The target is a bacterial protein containing a putative restriction endonuclease domain: MTTKVRMTAQDLWRLGEGDVRRELVNGEVIEMTPVGGVHGKITLRVSRKLVEHVDQQGGGEVLVGDVGFVLNLPTDPERVRAPDVAFVASDRLPEGQLPQGFLHGAPDLAVEVLSPTDNPVDIQQKVRDYLDAGARLVWVIAPAARTATVYRADSSARLLRETEALEGETVLPGFLLPLAEIFR

The starting binder is a nanobody: QVQLVETGGGLVQPGGSLRLSCTASGFTIGEAFMHWVRQAPGKGLEWLSGINPYGGRTFYADSVKGRFTISRDNAKNTLYLQMNSLQPDDTAVYFCAKQSNPIVGPPEYYWGQGTQVTVSS

In silico complex, binder last:
Amino acid sequence: MTTKVRMTAQDLWRLGEGDVRRELVNGEVIEMTPVGGVHGKITLRVSRKLVEHVDQQGGGEVLVGDVGFVLNLPTDPERVRAPDVAFVASDRLPEGQLPQGFLHGAPDLAVEVLSPTDNPVDIQQKVRDYLDAGARLVWVIAPAARTATVYRADSSARLLRETEALEGETVLPGFLLPLAEIFR
Amino acid sequence: QVQLVETGGGLVQPGGSLRLSCTASGFTIGEAFMHWVRQAPGKGLEWLSGINPYGGRTFYADSVKGRFTISRDNAKNTLYLQMNSLQPDDTAVYFCAKQSNPIVGPPEYYWGQGTQVTVSS
């Protein structure tokens, strides 16, 4: 007889001993493969530009480093996703303070940087999860193809080629990041 | 400061339809996760439906899927529940709820006072 034990977000947080990235989906822990050098470089470049913009314009906090978001979805309230980069608007942060634990709700912007081992179906599910939970903008950056895809809350998607730029739209007004700068 | 006012309840015969409204003030309804919940006499709260912020993606409990439809009108700051094929066991007080996701802790919910729906012949 096999019995499946459903985990909660608090259970996932308690597993924080160990250097393994984890997400929680339908009560099951998903352990993530360590990222490679290209992924790390691209993540840093995106993060730096976002931080520079936020430092100049204000408006929220940029987060990296496997920060967990408890998405509070009606069908899986304990679902936890850890985007590569996230932006959270300041009106959601009392006095600008971040909690010690996981954040709750979707980030306003979620960024996923693809690794060679990523399953396309799993990436599509992550994008759906962020949007269902209330993210306004999701970026999926594909280093191998030198492209990015922009997903919006209305479920539209647009593929950007290296000659084009990521835009912050209403989430990060005035933010512009040419893909050539990310992939150089 | 957040206020939710439900209207549209009443007495209806089995098989009938009603549309409930929930007028919101103190926040922009299209920027919040909104829910319908009911409480039948002598029973606990039952989640029925939700609609997410911005994109308006909808979610339903199995008990009402296919019979109930959640929607909103952002210009009027109003949430709706269209209820079709009503049966006597749909008799309940119906509440709308705003889900606040304060990023720093678990979600908080703000409730209306409810509107009575009675299904009987």

Residues are numbered sequentially along each chain, not by an antibody scheme. Every structure and outcome here is a computer prediction, and nothing is measured in an experiment.

The nanobody's CDR2 lies against target residues R128 to R136, while its F33, W47 and F59 gather around target P74. CDR3 reaches a second patch, where binder I103 sits among target F69, V88, R92, L93 and L103 and forms a backbone hydrogen bond with target H104. Each design is compared with the reference, the best design so far.

What does Q99L/N101D do in CDR3? Binder Q99 only grazes target N72, and N101 rests on target G105.

Result: The pair is predicted to improve binding and becomes the reference. D101 forms a salt bridge with target R92, while L99 still makes little contact. Elsewhere, binder R57 gains contacts with target L131 and S155. The new charge pair is a plausible cause, but the two mutations are not tested separately.

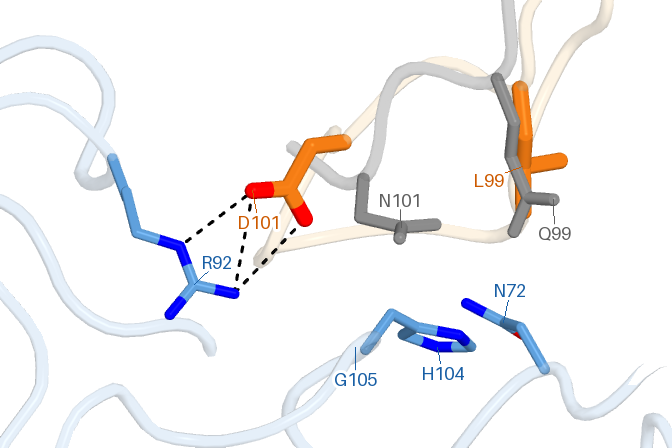
Q99L/N101D near target N72, R92, H104 and G105, with old side chains in gray, new ones in orange and target residues in blue. In every panel, a dashed line is a polar contact in that particular model; the text counts only contacts that most of the models share.

What happens when G55A adds a methyl group to CDR2? The glycine just reaches target A153.

Result: The design ranks worse. A55 packs against target A153, so lost contact is not the explanation. The loop may need a backbone shape that glycine adopts more easily.

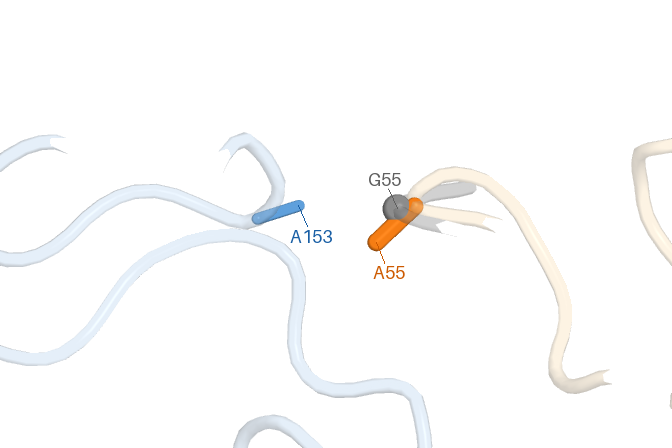
G55A beside target A153.

How does N52H fare? Binder N52, in CDR2, lies against target D132 and hydrogen-bonds to the backbone of target L131 and D132.

Result: Predicted binding is sharply reduced. The complex cannot be modelled reliably, so there are no new contacts to read. Perhaps the ring cannot fit where the small amide meets the target backbone.

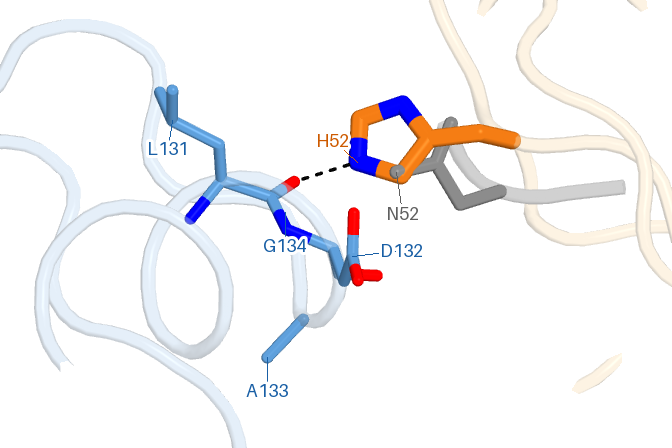
N52H with target L131, D132, A133 and G134.

What about D101W, which puts a large aromatic ring in CDR3? The aspartate pairs with target R92.

Result: This is computed to be strongly unfavorable. W101 lies against target N72 and H104, but the salt bridge is gone, and binder I103 loses its contact with target V88 and its backbone bond to target H104. The bulky ring probably pushes the loop out of place.

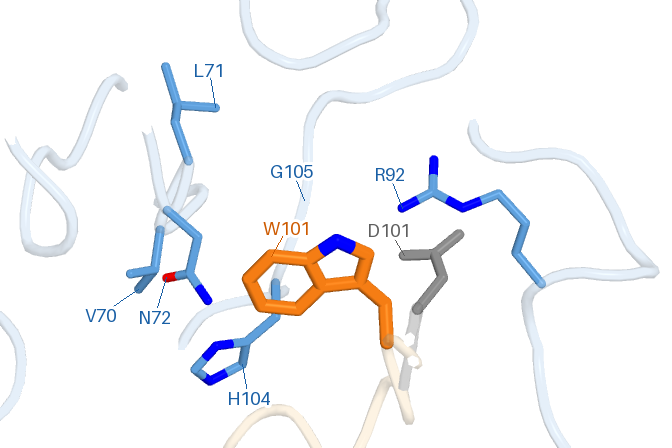
D101W among target residues including N72, R92 and H104.

What follows from changing CDR2 and CDR3 together with P53G/D101E? Binder P53 rests on target G134, and D101 has its salt bridge to target R92.

Result: The design ranks far worse. Neither new residue keeps a stable contact, and binder N52 stops packing against target D132. Glycine may loosen CDR2, and the longer acid may misplace its charge, but their effects cannot be separated.

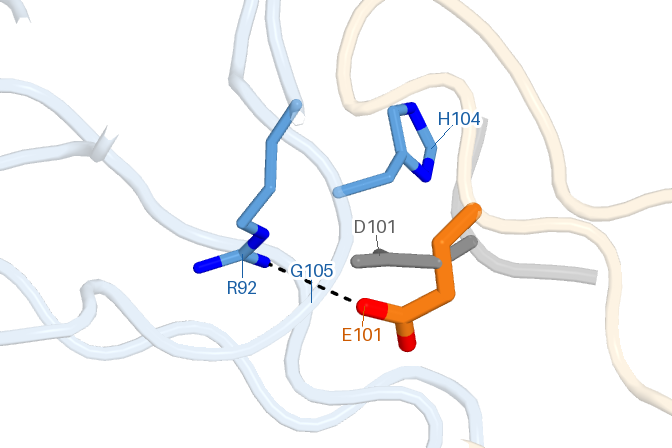
D101E near target R92, H104 and G105.

How does CDR2 respond to Y54I/R57N? Y54 leans on target R136. R57 packs against target L131 and D132, forms a salt bridge with the latter and hydrogen-bonds to target S155.

Result: The pair is expected to hurt considerably. I54 still touches target R136, while N57 makes only a hydrogen bond to target D132. Losing arginine's charge and reach is a likely cost, though removing the tyrosine ring may also matter.

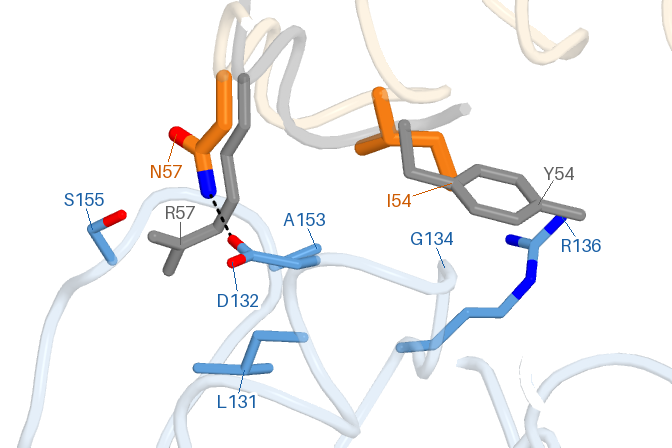
Y54I/R57N with target residues including L131, D132, R136 and S155.

What is the effect of F33L in CDR1? The phenylalanine contacts target P74 and A133.

Result: It is predicted to impair binding greatly. L33 keeps target P74 but loses A133. Binder N52 gains a different hydrogen bond to target D132 while losing its bonds to the target backbone, which suggests that the ring helps hold CDR2 in position.

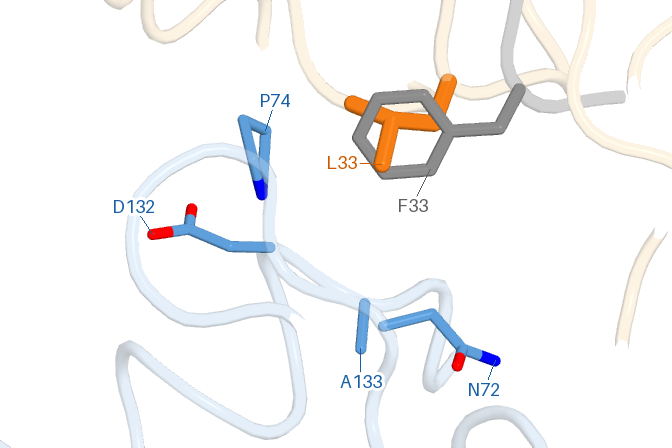
F33L beside target N72, P74, D132 and A133.

Suppose position 57 changes alone, as R57W? The arginine contacts target L131, D132 and S155.

Result: Predicted binding is reduced. W57 touches only target S155. As with asparagine, the salt bridge disappears, so a positive charge facing target D132 seems useful.

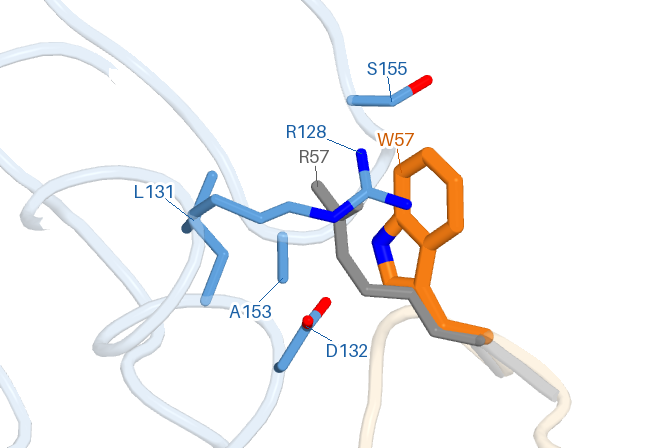
R57W near target R128, L131, D132, A153 and S155.

And P53T on its own? The proline sits against target G134.

Result: This mutation ranks far worse, and T53 hardly reaches that glycine. Both replacements tried here weaken the contact, suggesting that proline's rigid ring sets the shape of the turn.

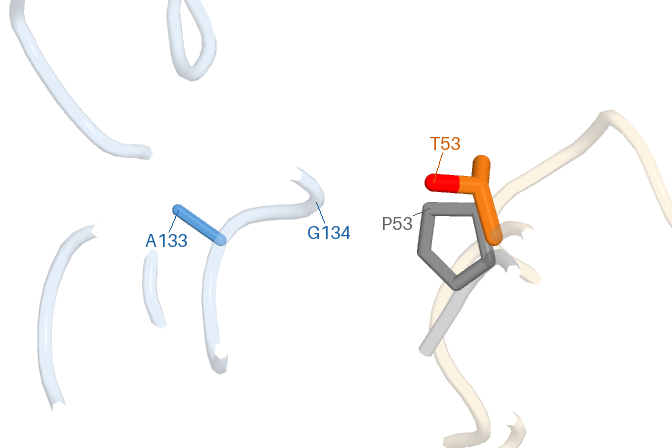
P53T beside target A133 and G134.

What does P102S do to CDR3? This proline only brushes target H104.

Result: The mutation is expected to help and joins the reference. S102 rests on target P94, and binder I103 gains a backbone-to-backbone hydrogen bond with target R92. Binder D101 trades its salt bridge for a backbone hydrogen bond with that same arginine. Removing proline's constraint probably lets the loop settle against the target.

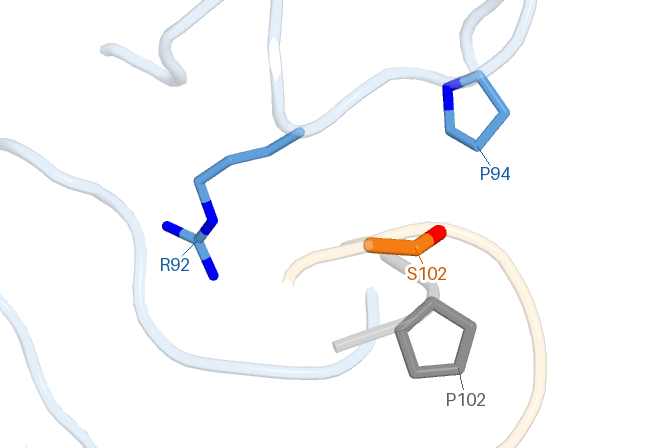
P102S near target R92 and P94.

Where does F59Y/P106A lead? Binder F59, in CDR2, contacts target P74 and D132, while P106, in CDR3, skims target H104.

Result: The combination is computed to be highly unfavorable, and no dependable model of the complex emerges. The added hydroxyl might crowd the interface, or alanine might loosen CDR3, but neither can be singled out.

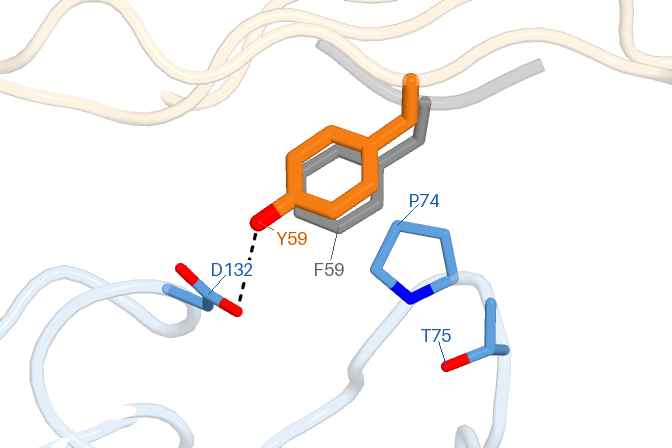
F59Y with target P74, T75 and D132.

What if I103V trims a carbon from CDR3? The isoleucine touches target F69, V88, R92, L103, H104 and G105, and its backbone bonds to those of target R92 and H104.

Result: Predicted binding is improved, and this design becomes the reference. V103 keeps both backbone bonds and most of the packing, giving up target F69 and G105 while picking up L93. The smaller branched side chain may fit the hydrophobic pocket with less strain.

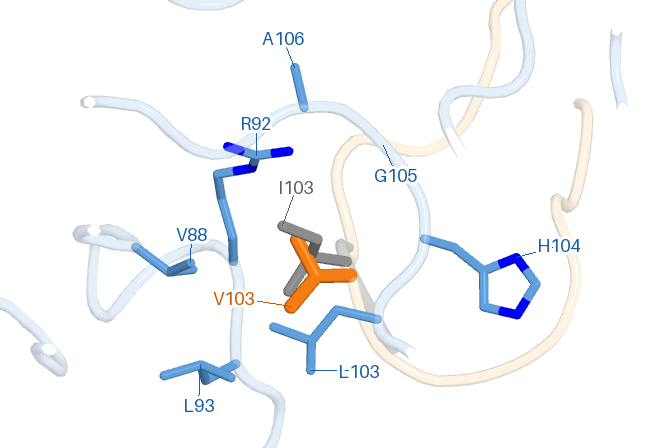
I103V among target residues including V88, R92, L93, L103 and H104.

With valine next door, how does the reversal S102P perform? The serine lies against target P94.

Result: It ranks far worse. P102 makes only glancing contact with target H104. Binder D101 recovers its salt bridge, but both D101 and V103 lose their backbone hydrogen bonds with target R92. Those bonds appear to be worth more than the charge pair.

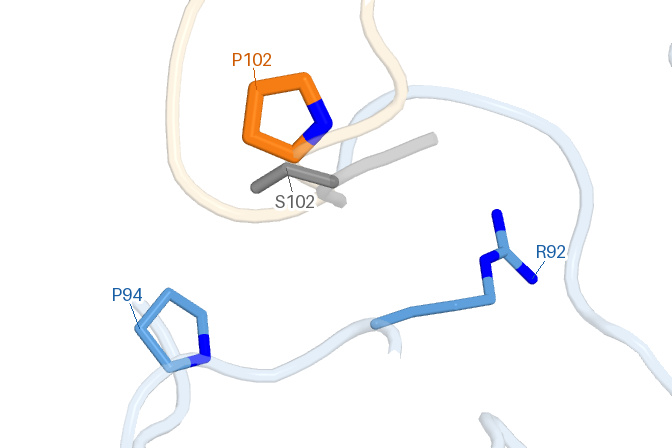
S102P beside target R92 and P94.

What about an acid at the same position, S102D? Again, the serine's contact is target P94.

Result: This is predicted to impair binding. D102 still touches target P94, so the contacts do not explain the drop. Repulsion from nearby target D91 is one possibility.

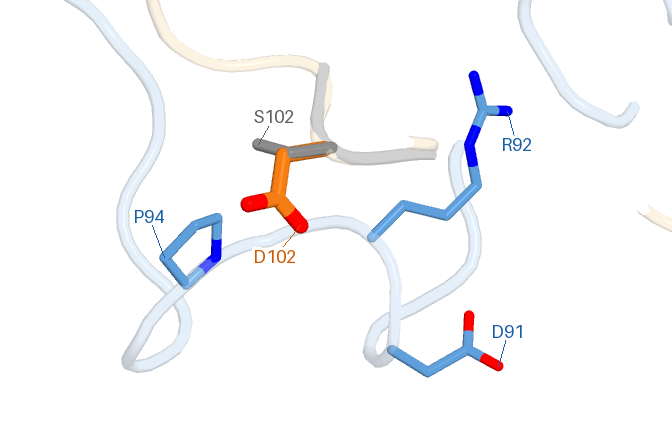
S102D near target D91, R92 and P94.

What does N52R bring to CDR2? The asparagine packs against target D132 and bonds to the backbone of target L131 and D132.

Result: The mutation is expected to hurt badly. R52 bonds to the backbone of target L131 and A135 and packs against L131 and A153, but loses its hold on target D132. Taken with histidine, this suggests that the site needs a compact side chain with precise hydrogen-bond geometry.

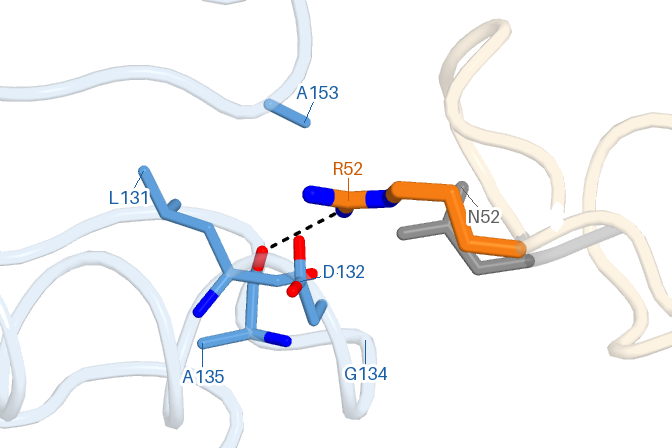
N52R with target L131, D132, G134, A135 and A153.

The best design carries Q99L/N101D/P102S/I103V, ranks far better than the start and has a confidently predicted interface: QVQLVETGGGLVQPGGSLRLSCTASGFTIGEAFMHWVRQAPGKGLEWLSGINPYGGRTFYADSVKGRFTISRDNAKNTLYLQMNSLQPDDTAVYFCAKLSDSVVGPPEYYWGQGTQVTVSS

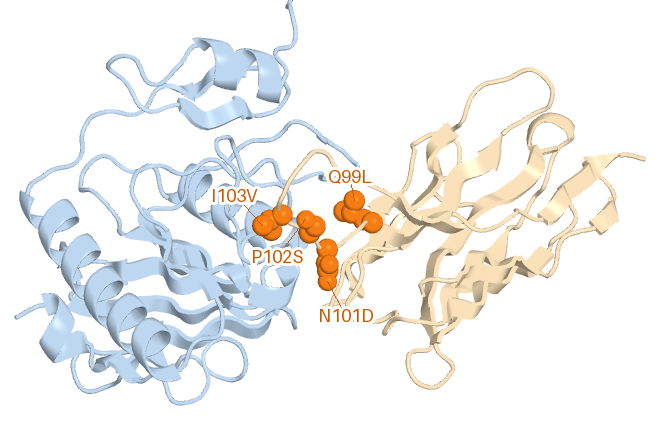
The final complex, with the target in pale blue, the binder in pale orange and the side chains that differ from the start as orange spheres.

So what does this target want from a binder? In CDR3, the predictions favor a compact hydrophobic valine at 103, set among target V88, L93 and L103, with its backbone bonded to target R92 and H104. They also favor a short acid at 101, introduced together with L99, and a small neutral serine at 102. On the other patch, they favor keeping the binder's aromatic F33 on target P74, the N52 amide against the target backbone, P53 and G55 in the turn, and positively charged R57 facing target D132. Binder Y54, F59 and P106 are changed only in pairs, so their individual importance remains uncertain.

The predictions argue against larger side chains at binder positions 52, 55 and 101, against proline or aspartate at 102, and against new contacts that come at the cost of hydrogen bonds to the target's backbone.